# Side-chain recognition between a minibinder and a DUF6924 protein

The target was a DUF6924 domain-containing protein from Streptomycetaceae, and the sequence used may represent a single domain. Its binding site combined an acidic surface with a neighboring, largely nonpolar patch.

Target sequence: MTRSLPDTRRRGELVPVVFRTDYADDRVWQEVRTALDEPDDFGEKESWLVDDPAWHGATVDDVLTAVLADEHLGEDLSVVFVADEVTMGSPLRALLAVTTLTRADCEDEAEYAALTEHGRVFRTEPQGVHPISVNLELANMDFEDFSASAAVAPERVFRADWRAAL

Starting minibinder, 83 residues: MDFFFYEFAENFAKYFGKFFDDDGFDPEEFDFDPDDPEEFAEWMTEFLEKLEEYFAESDDEDLIEKGARIARRFKRKYNRRFR

This is the structural model for those sequences.
């Protein structure tokens, strides 16, 4: 079965991209989708989903290769999210957030190292997907701001109410 | 290729407009054809220069630092789109 992306031209501006890579239990996946769509103060949320069994067991590298090769996603995305086996087994349903940053995007190796100091991935609650994606796409924050926050958070999972924990 | 830069500009103004309106900067002043790559590249260059000017004239050290980081993030996005 060949892996393909849905029509990426139909992705709305600022809409987060989520790959489903575990297909063992559709009921758990529906819980993840419900949490992703949970309304906030700005109204209803939308996610652009890759929900095709051909992606079962895809690695982070498989996902990044597809994203960066796509004309539209490769230009626009600062982050992509993966609902993997860990997501489905986690009480928090924590998705993997994956930076799309490449060395070619950076001025030099020192800039790349600083922007990836806490790695190229971190875990987030489903409710964090939208604010992370929007803040990165609008250049308001760096991926590193979120990955550093996740590294010191309980269970190393970024929480959407991080401002309320003052 | 449909390029909806106007939606980007509206979202930018919504989330960041407060950082620029008091200083007289209005990102919506820059009019261009979003389907013309050369006009977009010229707009991005001018936009980055305007950001740099606004933050260089400020006495607020936190605003200067934030502006430099925003300008660098936009430069990275620009380089990816038009490299």
């Amino acid at each position: 079965m060949t892996r393909s992306l849905p029509d990426t031209r139909r992705r709305g501006e600022l809409v987060p991209v989520v790959f489903r890579t575990d297909y063992a239990d559709d009921r758990v996946w529906q819980e993840v989708r419900t949490a992703l769509d949970e309304p906030d103060d700005f109204g209803e949320k939308e996610s652009w989903l890759v929900d095709d069994p051909a992606w079962h067991g895809a690695t982070v590298d498989d996902v990044l290769t597809a994203v960066l090769a796509d004309e539209h996603l490769g230009e626009d995305l600062s982050v992509v999210f993966v609902a993997d086996e860990v997501t489905m087994g986690s009480p928090l349903r924590a998705l993997l957030a994956v930076t799309t940053l490449t060395r070619a995007d950076c001025e030099d190796e020192a800039e790349y190292a600083a922007l990836t100091e806490h790695g190229r991935v971190f875990r987030t609650e489903p409710q964090g997907v939208h604010p992370i994606s929007v803040n990165l796409e609008l250049a308001n924050m760096d991926f590193e701001d979120f990955s550093a926050s996740a590294a010191v958070a309980p269970e190393r999972v970024f929480r959407a109410d991080w401002r309320a924990a003052l | 290729m449909d390029f909806f830069f106007y939606e980007f500009a509206e979202n930018f103004a919504k989330y960041f407009g407060k950082f620029f309106d008091d200083d007289g900067f209005d990102p919506e002043e820059f009019d261009f054809d979003p389907d013309d790559p050369e006009e977009f590249a010229e707009w991005m260059t001018e936009f980055l220069e305007k950001l740099e000017e606004y933050f260089a004239e400020s006495d607020d050290e936190d605003l200067i630092e934030k502006g430099a980081r925003i300008a660098r993030r936009f430069k990275r996005k620009y380089n990816r789109r038009f490299r």

All structures, and all gains and losses in binding, were estimated by computation rather than measured. Each mutant was compared with the parent sequence, the best design up to that point.

## 1. R76K/K77I/R80K

The R76K/K77I/R80K mutant was predicted to bind worse than the starting design. In the binder's third helix, R76 had formed salt bridges with target E111 and D142, and K77 had hydrogen-bonded to target S78 and the E137 backbone. Binder R80 had paired with target D105 while bonding to the L77 and T100 backbones.

The mutant could not be placed reliably on the target. Lysine retains arginine's charge but lacks its planar array of hydrogen-bond donors, and isoleucine offers neither, so any of the substitutions could have contributed.

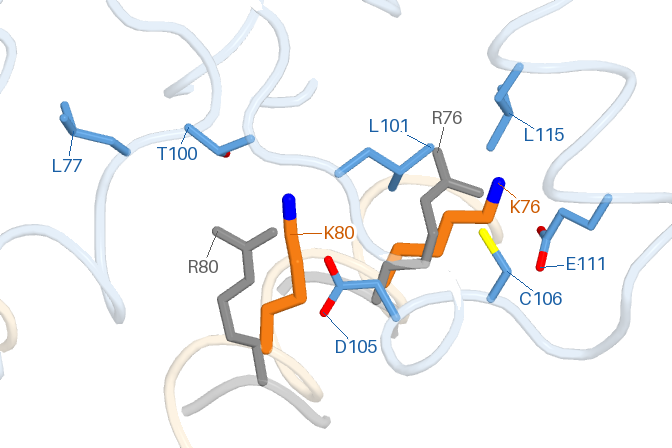
Binder R80K and R76K are overlaid on the parent pose near target L77, T100, D105 and E111, with old side chains gray, new ones orange and target residues blue. Throughout, dashed lines are the polar contacts of just the one model drawn; the discussion ignores those that don't recur across predictions.

## 2. F16N/K66H/R80L

F16N/K66H/R80L was computed to be unfavorable. Binder F16, in helix 1, had rested against target L138 and N140, whereas binder K66, in helix 3, had only grazed N140. No dependable bound structure emerged. Removing an aromatic ring and giving the polar surroundings of binder R80 a leucine were both plausible costs.

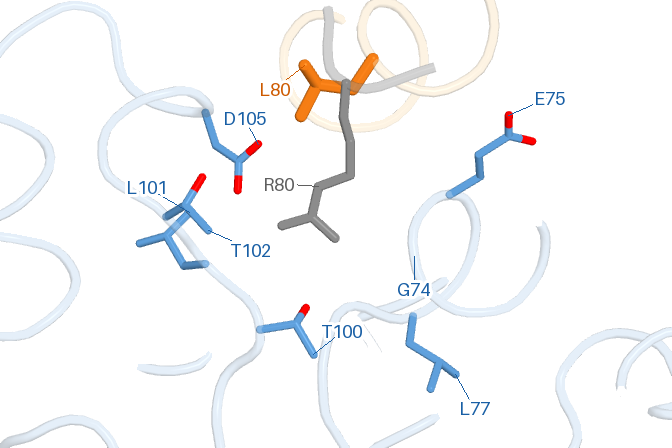
Binder R80L is shown with target L77, T100 and D105.

## 3. L48Y/F74H

L48Y/F74H was a far better predicted binder and became the parent sequence. Binder L48, in helix 2, had made no lasting contact, but tyrosine lay against target L138 and hydrogen-bonded to its backbone. In binder helix 3, F74H reduced packing on target A139 to a glancing touch.

Binder helix 1 also gained contacts: N11 with target V134, Y15 with target N135, and K14 in a salt bridge with target D40. Binder E7 no longer sat close to the like charge of target E13. Tyrosine's reach and hydroxyl offered a likely explanation, although neither substitution was tested alone.

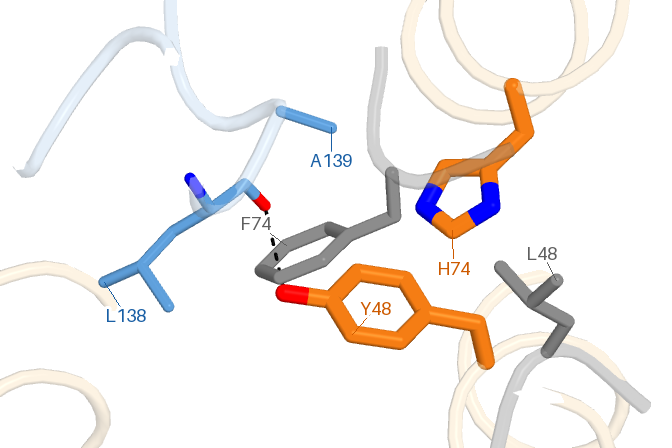
Binder L48Y and F74H appear beside target L138 and A139, with the old binder overlaid on the new pose.

## 4. Y15D/K66L

With Y15D/K66L, the design was predicted to bind much worse. Binder Y15 had covered target P131, V134, N135 and W162, and binder K66 had hydrogen-bonded to target N140. The mutant's position was uncertain, but a short, charged aspartate probably suited that mostly nonpolar patch poorly, and a leucine side chain cannot donate a hydrogen bond.

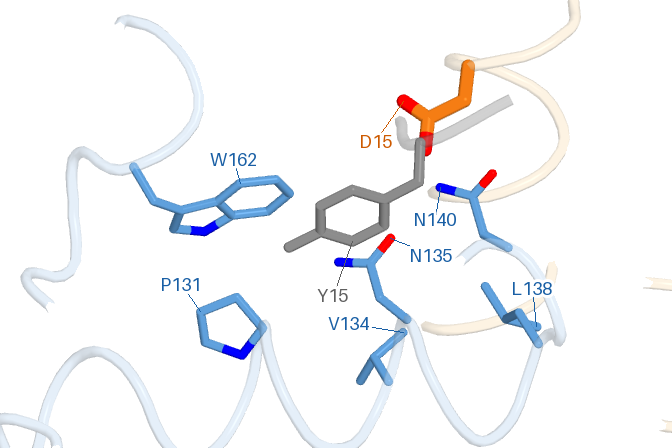
Binder Y15D is overlaid on the parent pose near target P131, V134, N135 and W162.

## 5. M1S/R69K

The M1S/R69K pair was computed to be favorable and was carried forward. Neither the binder's N-terminal residue nor position 69, in helix 3, engaged the target consistently before or after substitution. The contacts did not explain the gain.

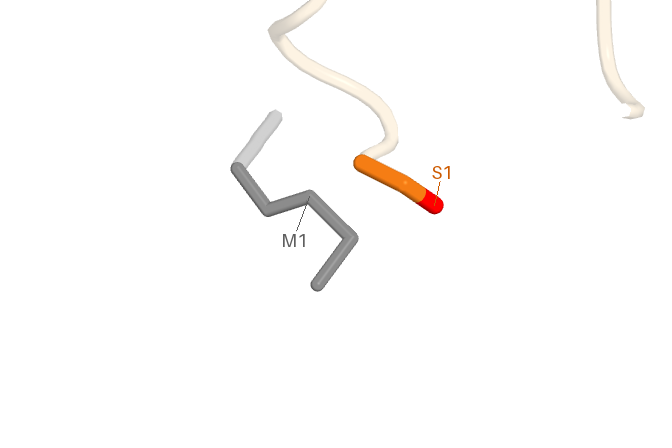
Binder M1S is shown with no target residue near enough to draw.

## 6. Y15A/R83N

Y15A/R83N gave a much poorer predicted binder. Alanine lost the packing of binder Y15 against target P131, V134 and N135, and asparagine lost the salt bridge from the binder's C-terminal R83 to target D105. Binder F4, E10 and N11 also parted from target E13, F42 and L14, respectively, suggesting a wider loosening around helix 1.

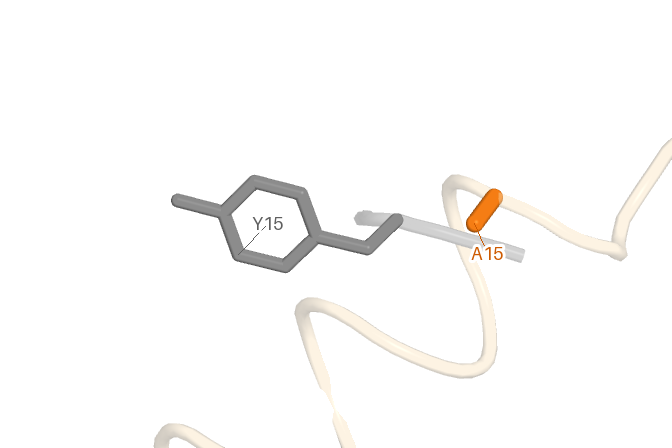
Binder Y15A is shown with the old binder overlaid on the new pose and no target residue near enough to draw.

## 7. R81H/R83V

R81H/R83V was computed to be strongly unfavorable. Binder R81, in helix 3, had leaned on target E75 and formed a salt bridge with D76. Histidine stayed against E75 and hydrogen-bonded to it but lost the bridge, while valine gave up the pairing with target D105. Binder R80 also ceased packing against E75. The new hydrogen bond apparently could not offset the removal of positive charge from this acidic neighborhood.

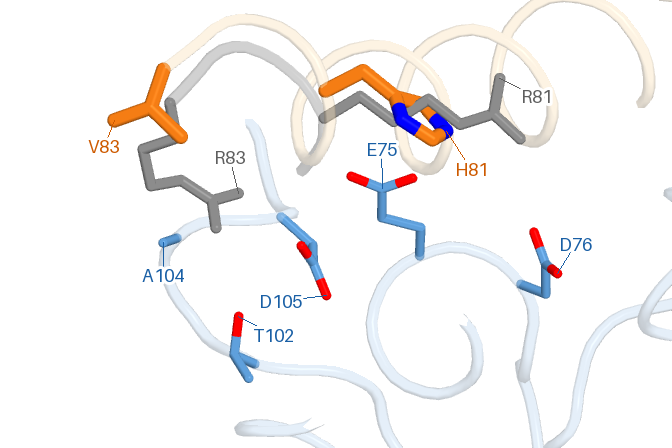
Binder R81H and R83V are shown with target E75, D76 and D105.

## 8. E7D/R80Y

The E7D/R80Y mutant was predicted to bind far worse. Binder E7, in helix 1, had merely brushed target E13 and L14. Binder R80, by contrast, had bonded to the backbones of target G74, L77 and T100, to the T100 side chain and to D105. No reliable pose was found. Like lysine and leucine before it, tyrosine probably could not reproduce that network, though each came with other substitutions.

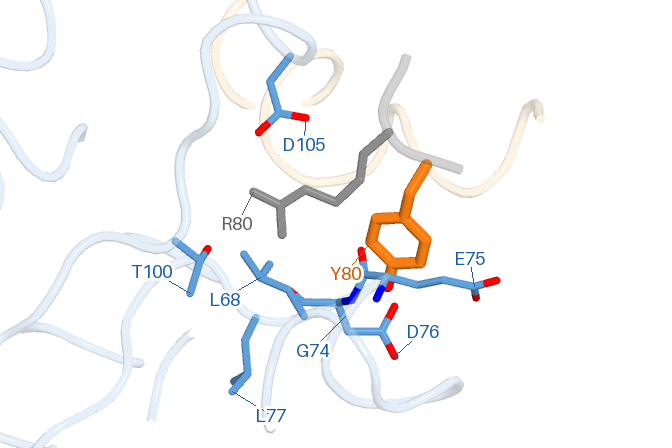
Binder R80Y is overlaid on the parent pose among target G74, L77, T100 and D105.

## 9. F3E/Y15A

F3E/Y15A was a far poorer predicted binder. Position 3, in the binder's N-terminal loop, had no persistent contact in either form. Binder A15 made a backbone hydrogen bond to target N140, but the tyrosine's packing was gone, as were the contacts of binder E10, N11 and K14 with target F42, V134 and D40, respectively. Together with mutants 4 and 6, this suggested that the ring helped seat helix 1.

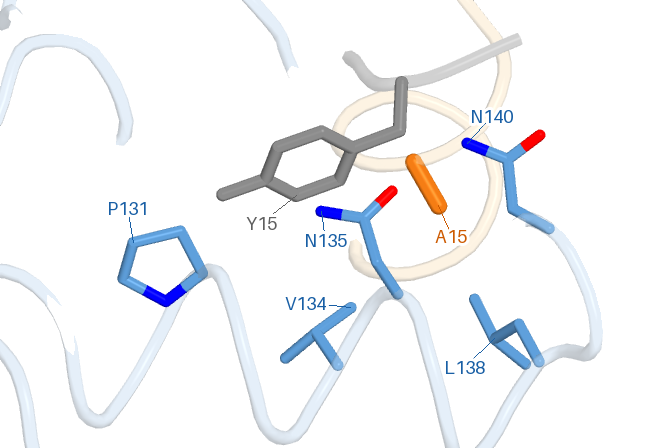
Binder Y15A is shown with target P131, V134, N135 and N140.

## 10. F4Y/E10Q/F16A

Together, F4Y/E10Q/F16A were computed to be highly unfavorable. Binder F4, in the N-terminal loop, had touched target E13, while E10 and F16 in helix 1 had met target F42 and N140. The mutant had no well-defined placement. F16A was the most drastic change chemically, but its effect could not be separated from the others.

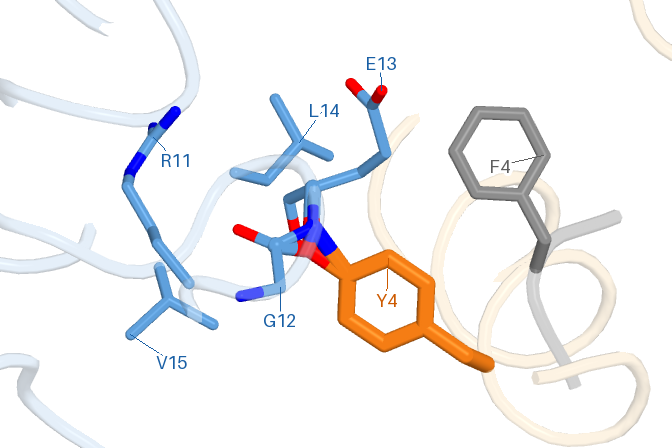
Binder F4Y appears beside target G12, E13 and L14.

## 11. R72Q/R83Y

R72Q/R83Y was predicted to bind much worse than the parent sequence. At binder position 72, in helix 3, a salt bridge with target E111 became a hydrogen bond, and tyrosine at position 83 did not hold target D105. Binder E10 also left target F42. Lost charge pairing plausibly outweighed the relief of a like-charge approach between binder K18 and target R163.

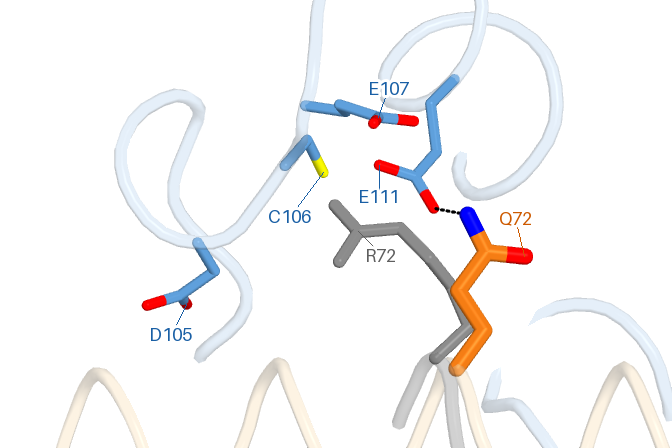
Binder R72Q is shown with target D105, E107 and E111.

## 12. E10D/N11P/R83N

E10D/N11P/R83N yielded a poorer predicted binder. Binder D10 still met target F42, and P11 kept target L14 but lost V134. The salt bridges from binder R83 and K14 to target D105 and D40 disappeared. Binder Y15 left target P131 but hydrogen-bonded to N135, and binder F12 gained packing on target L138. Proline, which lacks a backbone NH, may have distorted helix 1, adding to the cost of the lost bridges.

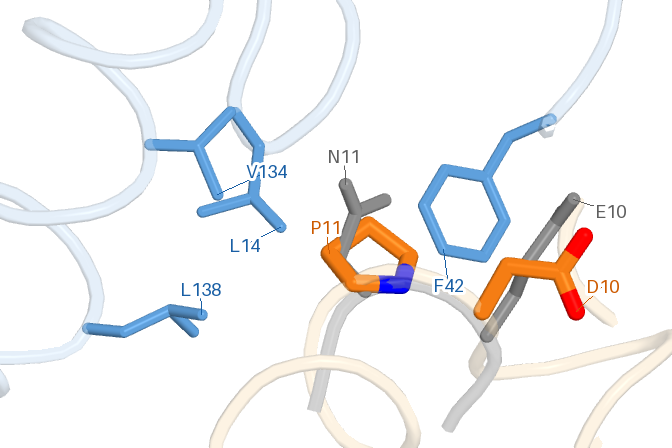
Binder N11P and E10D are shown with target L14, F42, V134 and L138.

## 13. F12W/F16L/K75F

The combination F12W/F16L/K75F was computed to be very unfavorable. In binder helix 1, F12 had skimmed target L138 and F16 had rested on target N140. Binder K75, in helix 3, had no regular partner. Without a trustworthy pose, crowding by tryptophan and loss of the flat F16 ring remained only possibilities.

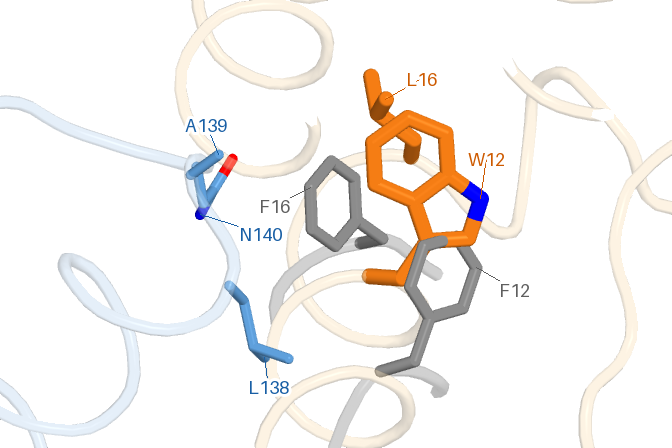
Binder F16L and F12W are overlaid on the parent pose near target L138, A139 and N140.

## 14. R73K/R76S

R73K/R76S was predicted to bind far worse. Binder R73, in helix 3, had hydrogen-bonded to the target A139 and N140 backbones and paired with D142, while binder R76 had bridged target E111 and D142. The mutant's binding geometry was unresolved. Lysine probably could not serve backbone and carboxylate partners as arginine had, and serine lacked both reach and charge.

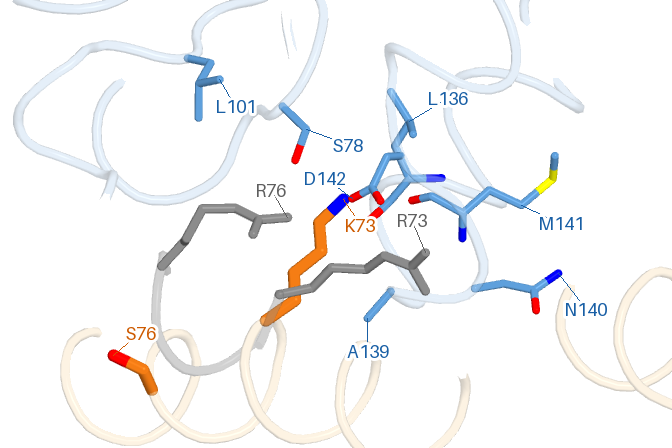
Binder R73K and R76S are overlaid on the parent pose near target A139, N140, M141 and D142.

## 15. F40K/Y54R/I70V

F40K/Y54R/I70V was predicted to bind better and became the parent sequence. In binder helix 2, K40 formed a salt bridge with target E13 where phenylalanine had made no stable contact, and position 54 remained unengaged. In helix 3, V70 preserved isoleucine's packing on target A139.

Binder E7 and K77 gained packing on target E13 and D76, while binder Y15 and R80 lost it on target P131 and E75. The added charge pair was a reasonable source of the gain, but it was not isolated.

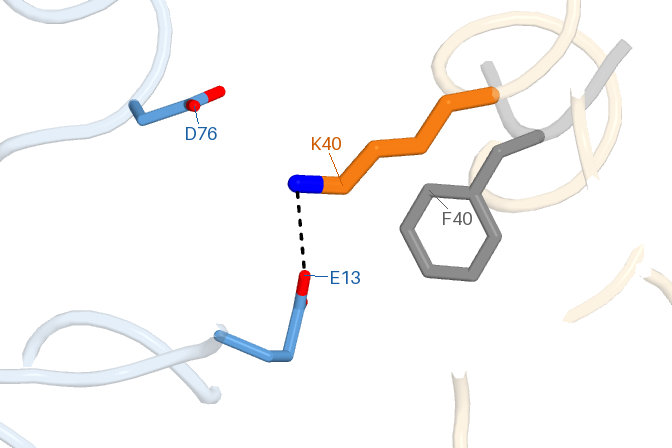
Binder F40K appears near target E13 and D76, with the old binder overlaid on the new pose.

## 16. N11S/D31A/R83N

N11S/D31A/R83N was computed to be unfavorable. The shorter serine at binder position 11 scarcely reached target L14 and V134, and binder loop position 31 stayed uninvolved. R83N removed packing on target A104 and the salt bridge with D105. Binder R80 also lost packing on D105, although binder R76 gained it on target L115. Weaker contact at both positions 11 and 83 could account for the result.

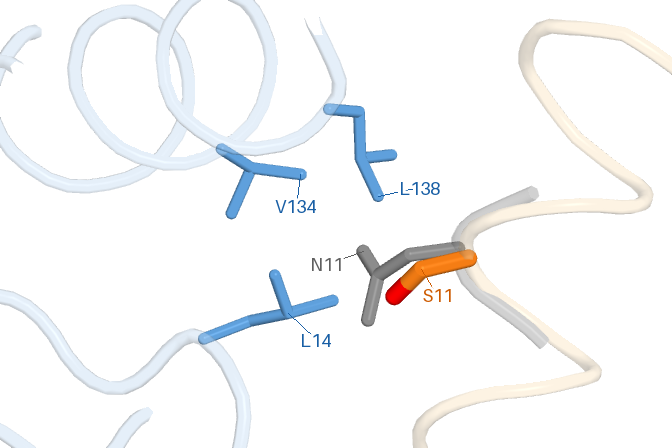
Binder N11S is shown with target L14, V134 and L138.

## The resulting design and the target's preferences

The best design was mutant 15, carrying M1S/F40K/L48Y/Y54R/R69K/I70V/F74H. It was predicted to bind far better than the starting design, and its interface was modelled with confidence.

Final sequence: SDFFFYEFAENFAKYFGKFFDDDGFDPEEFDFDPDDPEEKAEWMTEFYEKLEERFAESDDEDLIEKGAKVARRHKRKYNRRFR

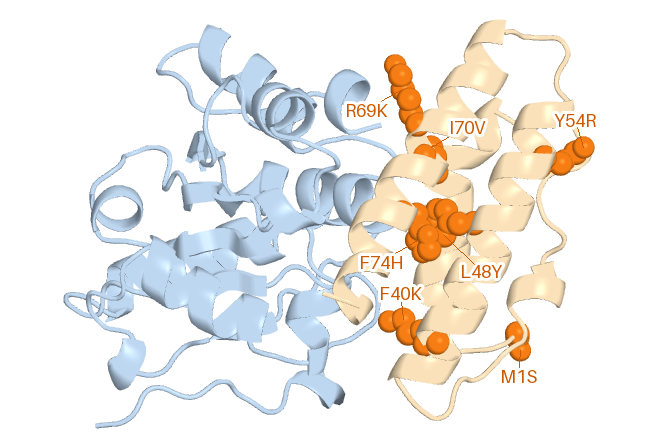
The whole final complex is shown with the target pale blue, the binder pale orange and side chains that differ from the start as orange spheres.

The predictions favored long, basic side chains along binder helix 3 and the C terminus. Binder R73 and R80 combined salt bridges to target D142 and D105 with hydrogen bonds to the target backbone, supported by binder R76, K77, R81 and R83. A lysine at binder position 40 extended this charge matching to target E13.

Around target V134 to N140, the predictions favored aromatic residues at binder positions 15, 16 and 48, with Y48 supplying both packing and a hydrogen bond. Binder F8, N11 and V70 completed that surface.

The changes to avoid, by these predictions, were replacing the interface arginines, even with lysine, removing the rings of Y15 or F16, and probably putting proline or serine at position 11. Because every mutant combined substitutions, the advice is firmest where a pattern recurred, at binder positions 15, 16, 76, 80 and 83.